Client: The target is a metal-binding protein from Pseudomonadota.

Target sequence: MRRFRVFLYWLGLWSMVSGVNAADVETLPSVKVYVPKVCLACIEWAQYLRQNGFTVTLDDTQDMVAIKRRYGITADLEARHTAVVGGYFVEGHVPAEDIKLMLLEKPKALGLAVPGAPRGAPGLDAMIGTGCETGCTILEGSGVSNRVRRELYNTVLVSRKGKTSVFARH

Starting minibinder: QSQGSNVNIDDYDLSHLSDSERAAVKEQIAHMSNVVAKQLLTFLEENRDDKKLVQEGLEEGKGYYKMKMEQKAAQ

Backbone model:
């Protein structure tokens, strides 16, 4: 069911930013993922996005160097795959929750990045049922750990001038 | 899901691979989801006439397997 609540008394907001309507809550934009000819972790990430409510198409026909250049993705931000969603780039193994938050907030930015391939990011995690999704803890100084090994990583927001800031910590 | 695919490698025509390459791929797909395993097997089958692409697929399978086995060993 569509929601037309409170947005009406925000008439004259500076943008009506395309896509801030209630429809954004109910439907996600399609995701296009540019991938190398073969990248299994990229496919796993794409499937993870589908499981999180995105419609995803893959394109393995493009020169990935040209794709990075087209979207202004600098070497320090690079991962293997590049996604485009809602007018933003999404570089690498970005959590679905971060993408959804970006699409809701509509920041004045180029996109999000998780540089490289940090262990435990979506599509790079080890285990079902015993993964670090819930109940996992890293305890400082403890000899007891009930979690799989994972890296701490950030999702960064990339400004229109190419500067980065922390969007979410993981 | 870490239990791997139930995809049957014999459903794919991989006769262009050596016996050792097929054996390695068979071991690797046991540690993949069905979606990932099918993507690898389809890629190797469809690109049989392009040695560079076949080699890239074999290296990708090995790299994925190494990552999964390293993560399992860390548990």
């Amino acid at each position: 069911m569509r929601r037309f609540r409170v947005f009406l008394y925000w008439l004259g907001l500076w943008s009506m930013v395309s896509g801030v309507n209630a429809a954004d809550v109910e439907t996600l934009p399609s995701v296009k993922v540019y991938v190398p000819k073969v990248c299994l972790a990229c496919i796993e990430w794409a499937q993870y996005l589908r499981q999180n409510g995105f419609t995803v198409t893959l394109d393995d026909t493009q020169d990935m160097v040209a794709i990075k250049r087209r979207y202004g993705i600098t070497a320090d931000l690079e991962a293997r795959h590049t996604a485009v969603v809602g007018g933003y780039f999404v570089e690498g193994h970005v959590p679905a929750e971060d993408i959804k938050l970006m699409l809701l907030e509509k920041p004045k930015a180029l996109g999000l990045a998780v540089p490289g391939a940090p262990r435990g990011a979506p599509g790079l995690d080890a285990m079902i049922g015993t993964g670090c999704e819930t109940g996992c803890t890293i305890l400082e100084g403890s000899g007891v750990s009930n979690r799989v090994r994972r890296e701490l990583y950030n999702t960064v927001l990339v400004s229109r001038k190419g500067k980065t800031s922390v969007f979410a910590r993981h | 899901q870490s239990q791997g695919s139930n995809v049957n490698i014999d459903d794919y025509d991989l006769s262009h691979l050596s016996d050792s390459e097929r054996a390695a791929v068979k071991e690797q797909i046991a540690h993949m989801s069905n979606v990932v395993a099918k993507q690898l097997l389809t890629f190797l089958e469809e690109n049989r006439d392009d040695k560079k692409l076949v080699q890239e697929g074999l290296e990708e399978g090995k790299g994925y397997y190494k990552m999964k086995m390293e993560q399992k060993a860390a548990q």

Consultant: Every structure and binding effect here is a prediction, as none of these binders has been made or tested.

Client: The first step is G57Y, in the binder's third helix, where Gly57 only grazes the target's Val38. What happens?

Consultant: Predicted binding is reduced, so the starting design remains the reference. Tyr57 packs on Val38 and hydrogen-bonds to the target's Lys37 backbone, but the binder shifts and its Phe43 loses Val38. The ring probably needs more room than this spot offers.

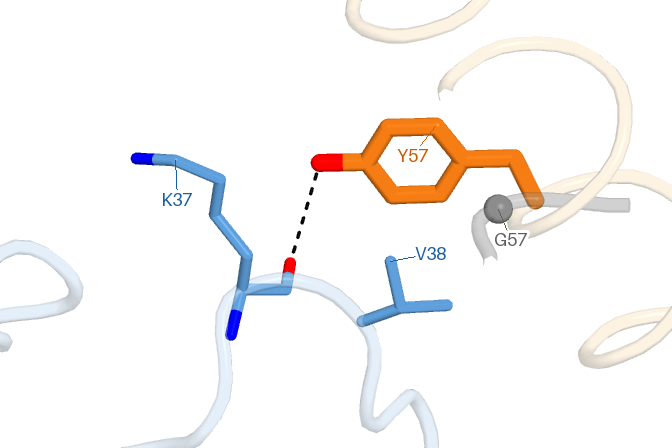
G57Y beside target Lys37 and Val38, with the old side chain gray, the new one orange and target residues blue. These views use one predicted model apiece and draw its polar contacts as dashes; some don't hold up in repeat predictions, and the text doesn't count them.

Client: What about E56A next door? Glu56 also just brushes the target's Val38.

Consultant: Predicted affinity is higher, and this becomes the reference. Ala56 makes equally little contact, while binder Tyr64 gains packing on target Glu44. The contacts offer no clear explanation, though alanine may help by favoring the helix.

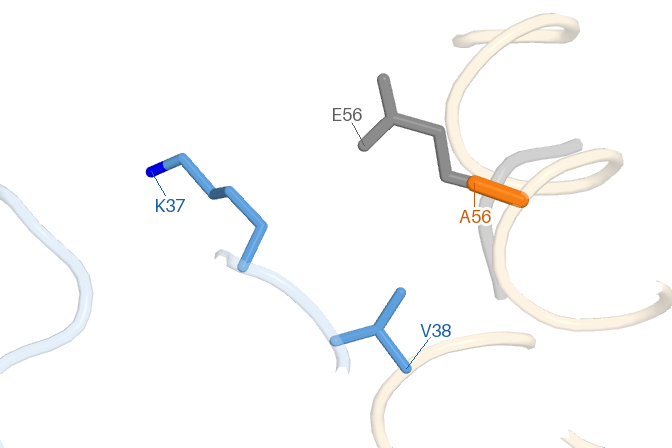
E56A with target Lys37 and Val38.

Client: Now Y64E with A74L, both in the third helix. Tyr64 packs on the target's Leu40 and Glu44, hydrogen-bonding to the latter, and Ala74 rests on its Val148.

Consultant: The pair is predicted to bind far worse and is dropped. Glu64 keeps the packing but brings a negative charge close to Glu44, and Leu74 touches target Arg147. Binder Lys68 and Gln71 lose contacts with target Asp125. Charge repulsion is a plausible cause, although the mutations are not tested separately.

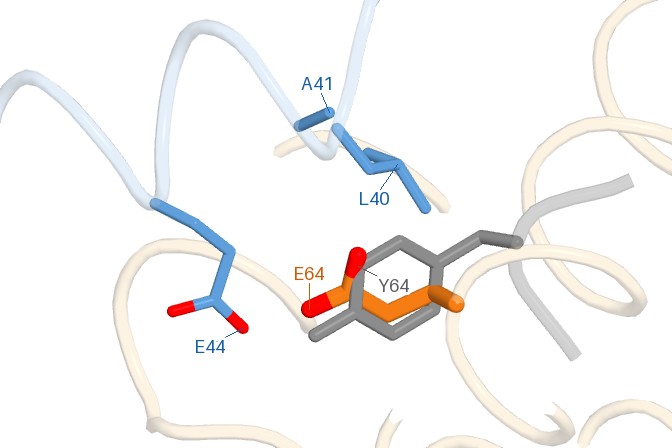
Y64E with target Leu40, Ala41 and Glu44.

Client: And M69Q? Met69, on the same helix, has no lasting contact with the target.

Consultant: Predicted binding is essentially unchanged, and the reference stands. Gln69 also stays clear of the target, which probably explains the indifference.

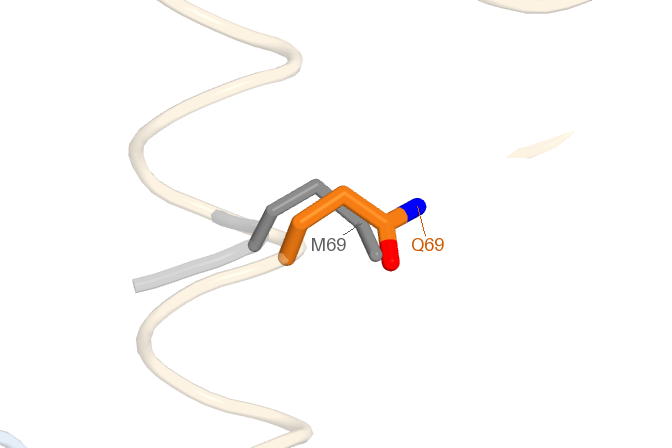
M69Q, with no target residue near enough to draw.

Client: How does A74M fare, replacing the alanine that rests on target Val148?

Consultant: Predicted affinity stays about level, so Ala74 remains. Met74 lies against target Arg119 instead. The helix end seems to accept a longer side chain without profiting from it.

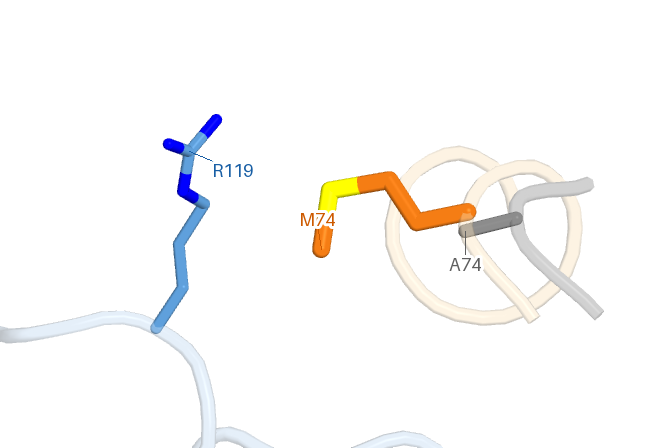
A74M with target Arg119, the old binder overlaid on the new pose.

Client: Next is Q71K. In a target loop, binder Gln71 hydrogen-bonds to the backbone of Leu124 and Ala126 and packs on Asp125 and Ala126.

Consultant: That is expected to hurt, and Gln71 stays. Lys71 merely skims target Thr130, and the binder shifts. An amide can both donate and accept hydrogen bonds, whereas lysine only donates, so it probably matches this backbone less well.

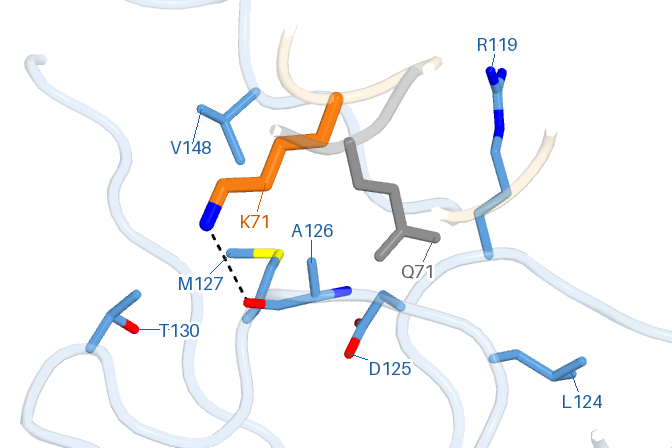
Q71K with the target loop around Leu124, Asp125 and Ala126.

Client: What does E60Q do? Glu60, in the third helix, packs on the target's Val38, Cys39 and Leu40, hydrogen-bonds to the Leu40 backbone and forms a salt bridge with Arg80.

Consultant: Predicted binding is sharply reduced, so the mutation is discarded. The binder no longer has a reliable modelled placement, leaving no new contacts to interpret. Glutamine has nearly the same shape but no charge, which suggests that the negative charge anchors the binder near Arg80.

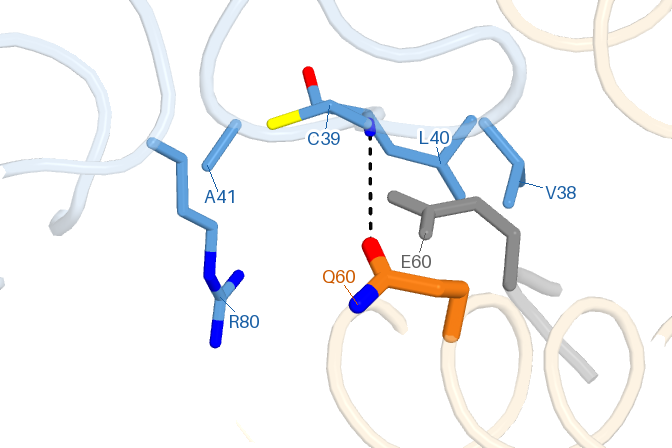
E60Q with target Val38, Cys39, Leu40, Ala41 and Arg80.

Client: Then M32F together with E60D? Met32, in the loop before the second helix, packs on target Leu40, and Glu60 has the contacts just described.

Consultant: Predicted binding is improved, and both mutations enter the reference. Asp60 keeps the salt bridge, the backbone hydrogen bond and the packing on Val38 and Cys39, while Phe32 touches Leu40 only lightly. Binder Gln39 gains contact with target Leu40, and Tyr64 with target Ala41, though Gln71 loses some packing. A shorter acid might seat the helices more snugly, but neither mutation can be credited alone.

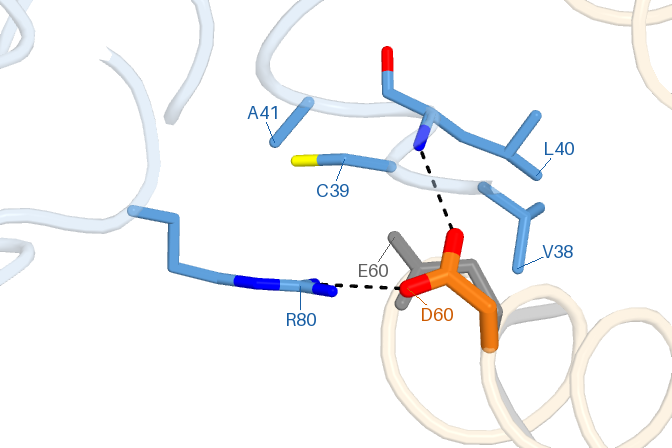
E60D with target Val38, Cys39, Leu40, Ala41 and Arg80.

Client: In the second helix, Gln39 now lies against the target's Leu40 and Ile43. What comes of Q39F?

Consultant: This design is predicted to bind better and takes over as the reference. Phe39 covers both residues and reaches target Val38, a hydrophobic patch that probably suits a broad ring better than a polar amide. Binder Val36 gains Ile43, and Ser33 now hydrogen-bonds to target Glu44, while Tyr64 loses that bond.

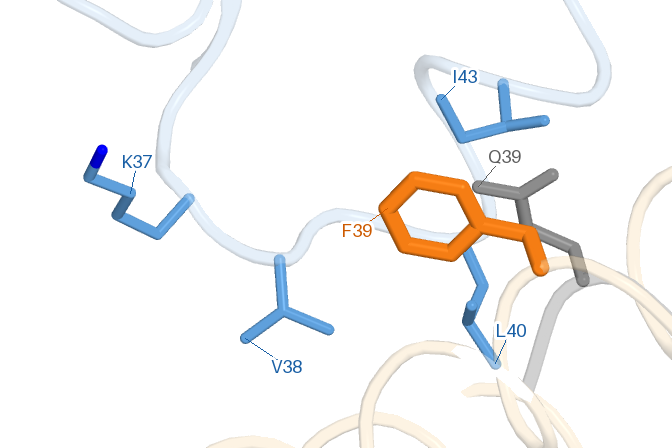
Q39F with target Lys37, Val38, Leu40 and Ile43.

Client: What of Q1W, at the binder's N-terminus? Gln1 hardly reaches target Ile128.

Consultant: It makes no real difference to predicted affinity and is not kept. Trp1 settles on target Met127, but a contact from a presumably mobile tail may be worth little.

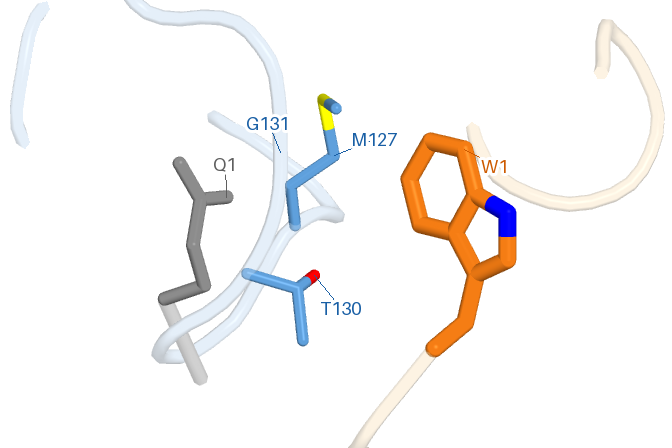
Q1W with target Met127, Thr130 and Gly131, the old binder overlaid on the new pose.

Client: And F39L, where the phenylalanine spans target Val38, Leu40 and Ile43?

Consultant: Predicted affinity is much lower, so Phe39 is retained. Leu39 reaches only Ile43, and the binder shifts. Its Phe32, Val36 and Lys68 lose contacts with target Leu40, Ile43 and Asp125, respectively. Being hydrophobic is apparently not enough, and the ring's breadth seems to matter.

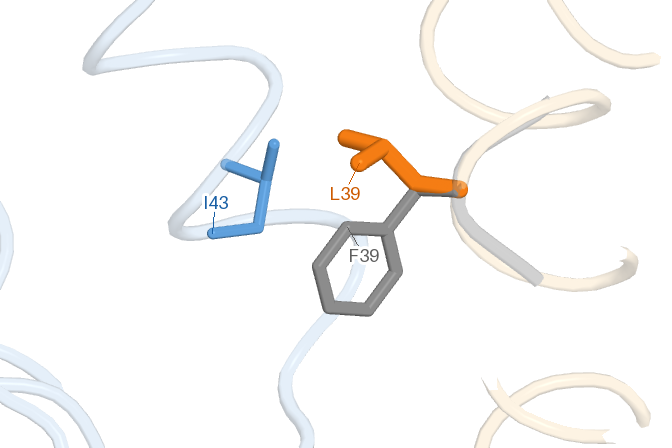
F39L with target Ile43, the old binder overlaid on the new pose.

Client: How about Q71N? Gln71 packs on target Asp125 and Ala126 and bonds to the Leu124 and Ala126 backbone.

Consultant: Predicted binding holds about steady, and the reference keeps Gln71. Asn71 preserves the hydrogen bond to Leu124 and packs on target Arg119. Unlike lysine, the shorter amide seems able to keep a hold on this loop.

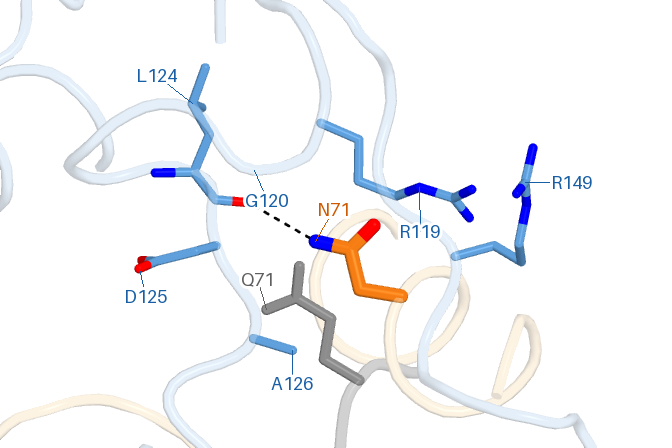
Q71N with target Arg119, Leu124, Asp125 and Ala126.

Client: Consider V36F, in the second helix. Val36 sits against the target's Leu40, Ile43 and Glu44.

Consultant: The mutant is predicted to bind worse and is set aside. Phe36 touches the same residues, but its neighbors suffer. Binder Ser33 loses its bond to Glu44, Val35 leaves target Gln47, and the binder's own Leu40 parts from the target's Leu40. The bulky ring likely props the helices apart.

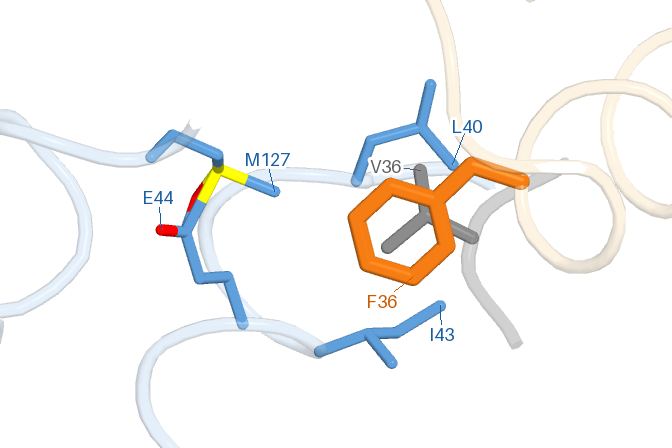
V36F with target Leu40, Ile43, Glu44 and Met127.

Client: What happens with S33I, at the loop serine that hydrogen-bonds to target Glu44?

Consultant: Predicted affinity is much the same, so Ser33 stays. Ile33 only skims target Glu44 and Gln47. However, Glu44 picks up a hydrogen bond from binder Tyr64 and a salt bridge from Lys68, which may compensate.

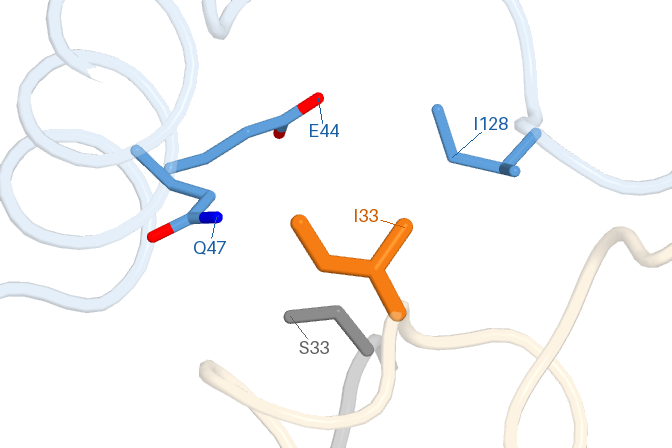
S33I with target Glu44, Gln47 and Ile128.

Client: And G4Q? Gly4, in the N-terminal tail, makes no persistent target contact.

Consultant: It is expected neither to help nor to hurt, and is left out. Gln4 finds no steady partner on the target either.

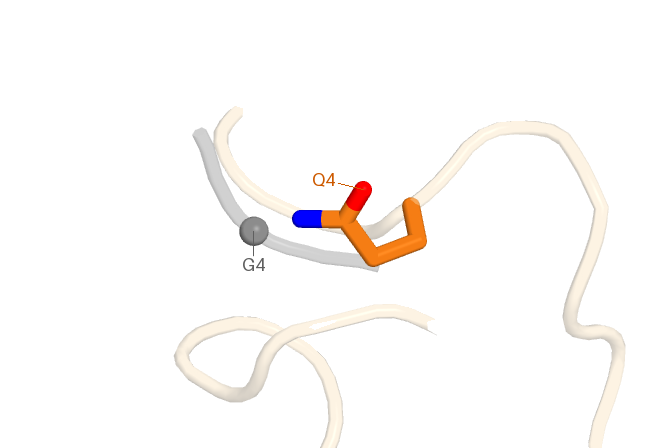
G4Q, the old binder overlaid on the new pose, with no target residue near enough to draw.

Client: The next step pairs H31N with Y64F. His31, in the first helix, has no stable target contact, and Tyr64 packs on target Leu40 and Ala41.

Consultant: Together they leave predicted binding about unchanged, and neither is adopted. Asn31 brushes target Met127. Phe64 keeps the packing and adds target Glu44, which forms a salt bridge with binder Lys68. The ring seems to serve without its hydroxyl, though a paired change cannot establish that.

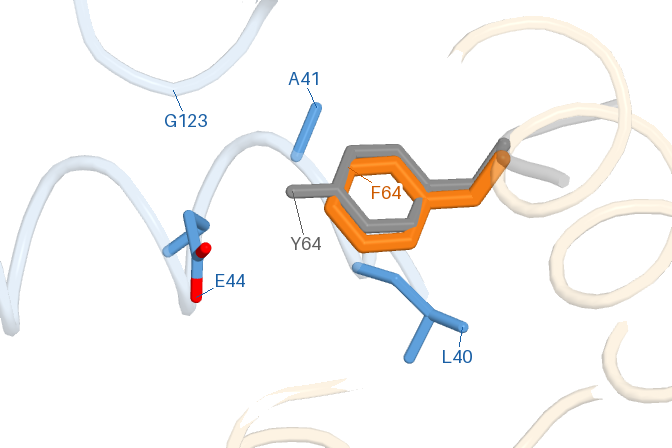
Y64F with target Leu40, Ala41, Glu44 and Gly123.

Client: What about K72L? Lys72, late in the third helix, scarcely meets target Ala126.

Consultant: Predicted affinity hardly moves, so Lys72 remains. Leu72 does pack on Ala126, but this peripheral contact is probably too small to matter.

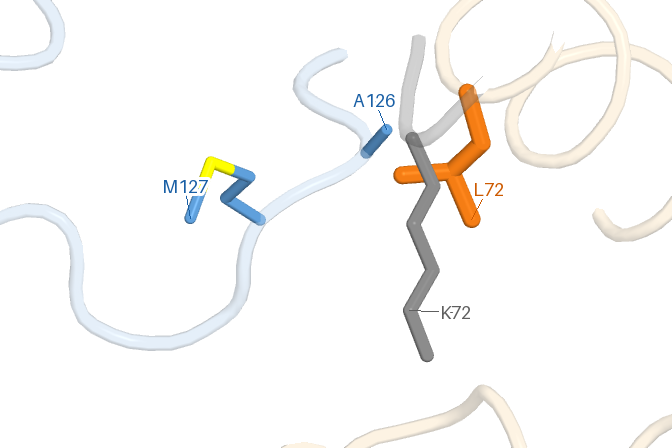
K72L with target Ala126 and Met127.

Client: Which design is best overall?

Consultant: The reference carrying M32F, Q39F, E56A and E60D. It has a confidently modelled interface and is predicted to bind far better than the start.

Final sequence: QSQGSNVNIDDYDLSHLSDSERAAVKEQIAHFSNVVAKFLLTFLEENRDDKKLVQAGLEDGKGYYKMKMEQKAAQ

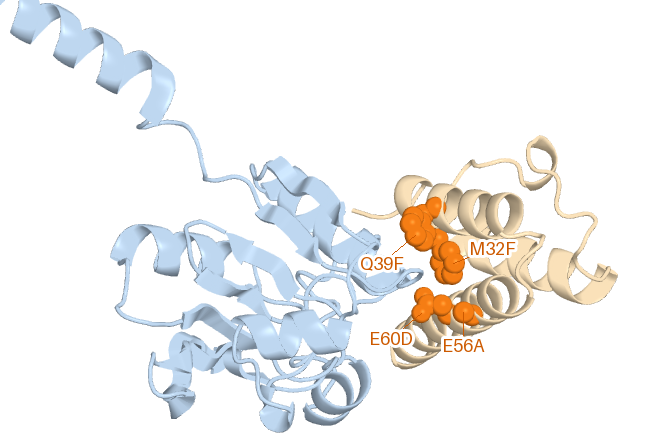
The final complex, with the target pale blue, the binder pale orange and the mutated side chains as orange spheres.

Client: So what does this target want from a binder?

Consultant: The predictions favor hydrophobic cover over the target's Val38, Leu40 and Ile43, with a broad aromatic at binder position 39 and a compact side chain such as valine at 36. Binder Phe32, Leu40 and Phe43 surround these, and an aromatic at 64 lies on target Leu40 and Ala41.

They also favor an acid at binder position 60, meeting target Arg80 and the Leu40 backbone, and an amide at 71 for the backbone around target Leu124. Nearby, binder Met67 packs on Leu124, Lys68 bonds to the Asp125 backbone and Glu70 pairs with target Arg119. Alanine is preferred to glutamate at 56.

On the same predictions, avoid neutralizing position 60, shrinking 39 to leucine, placing lysine at 71 or crowding 36 and 57 with rings. An acid at 64, beside target Glu44, is also suspect. Extra contacts from the binder's tail or the end of its third helix bring no clear predicted gain.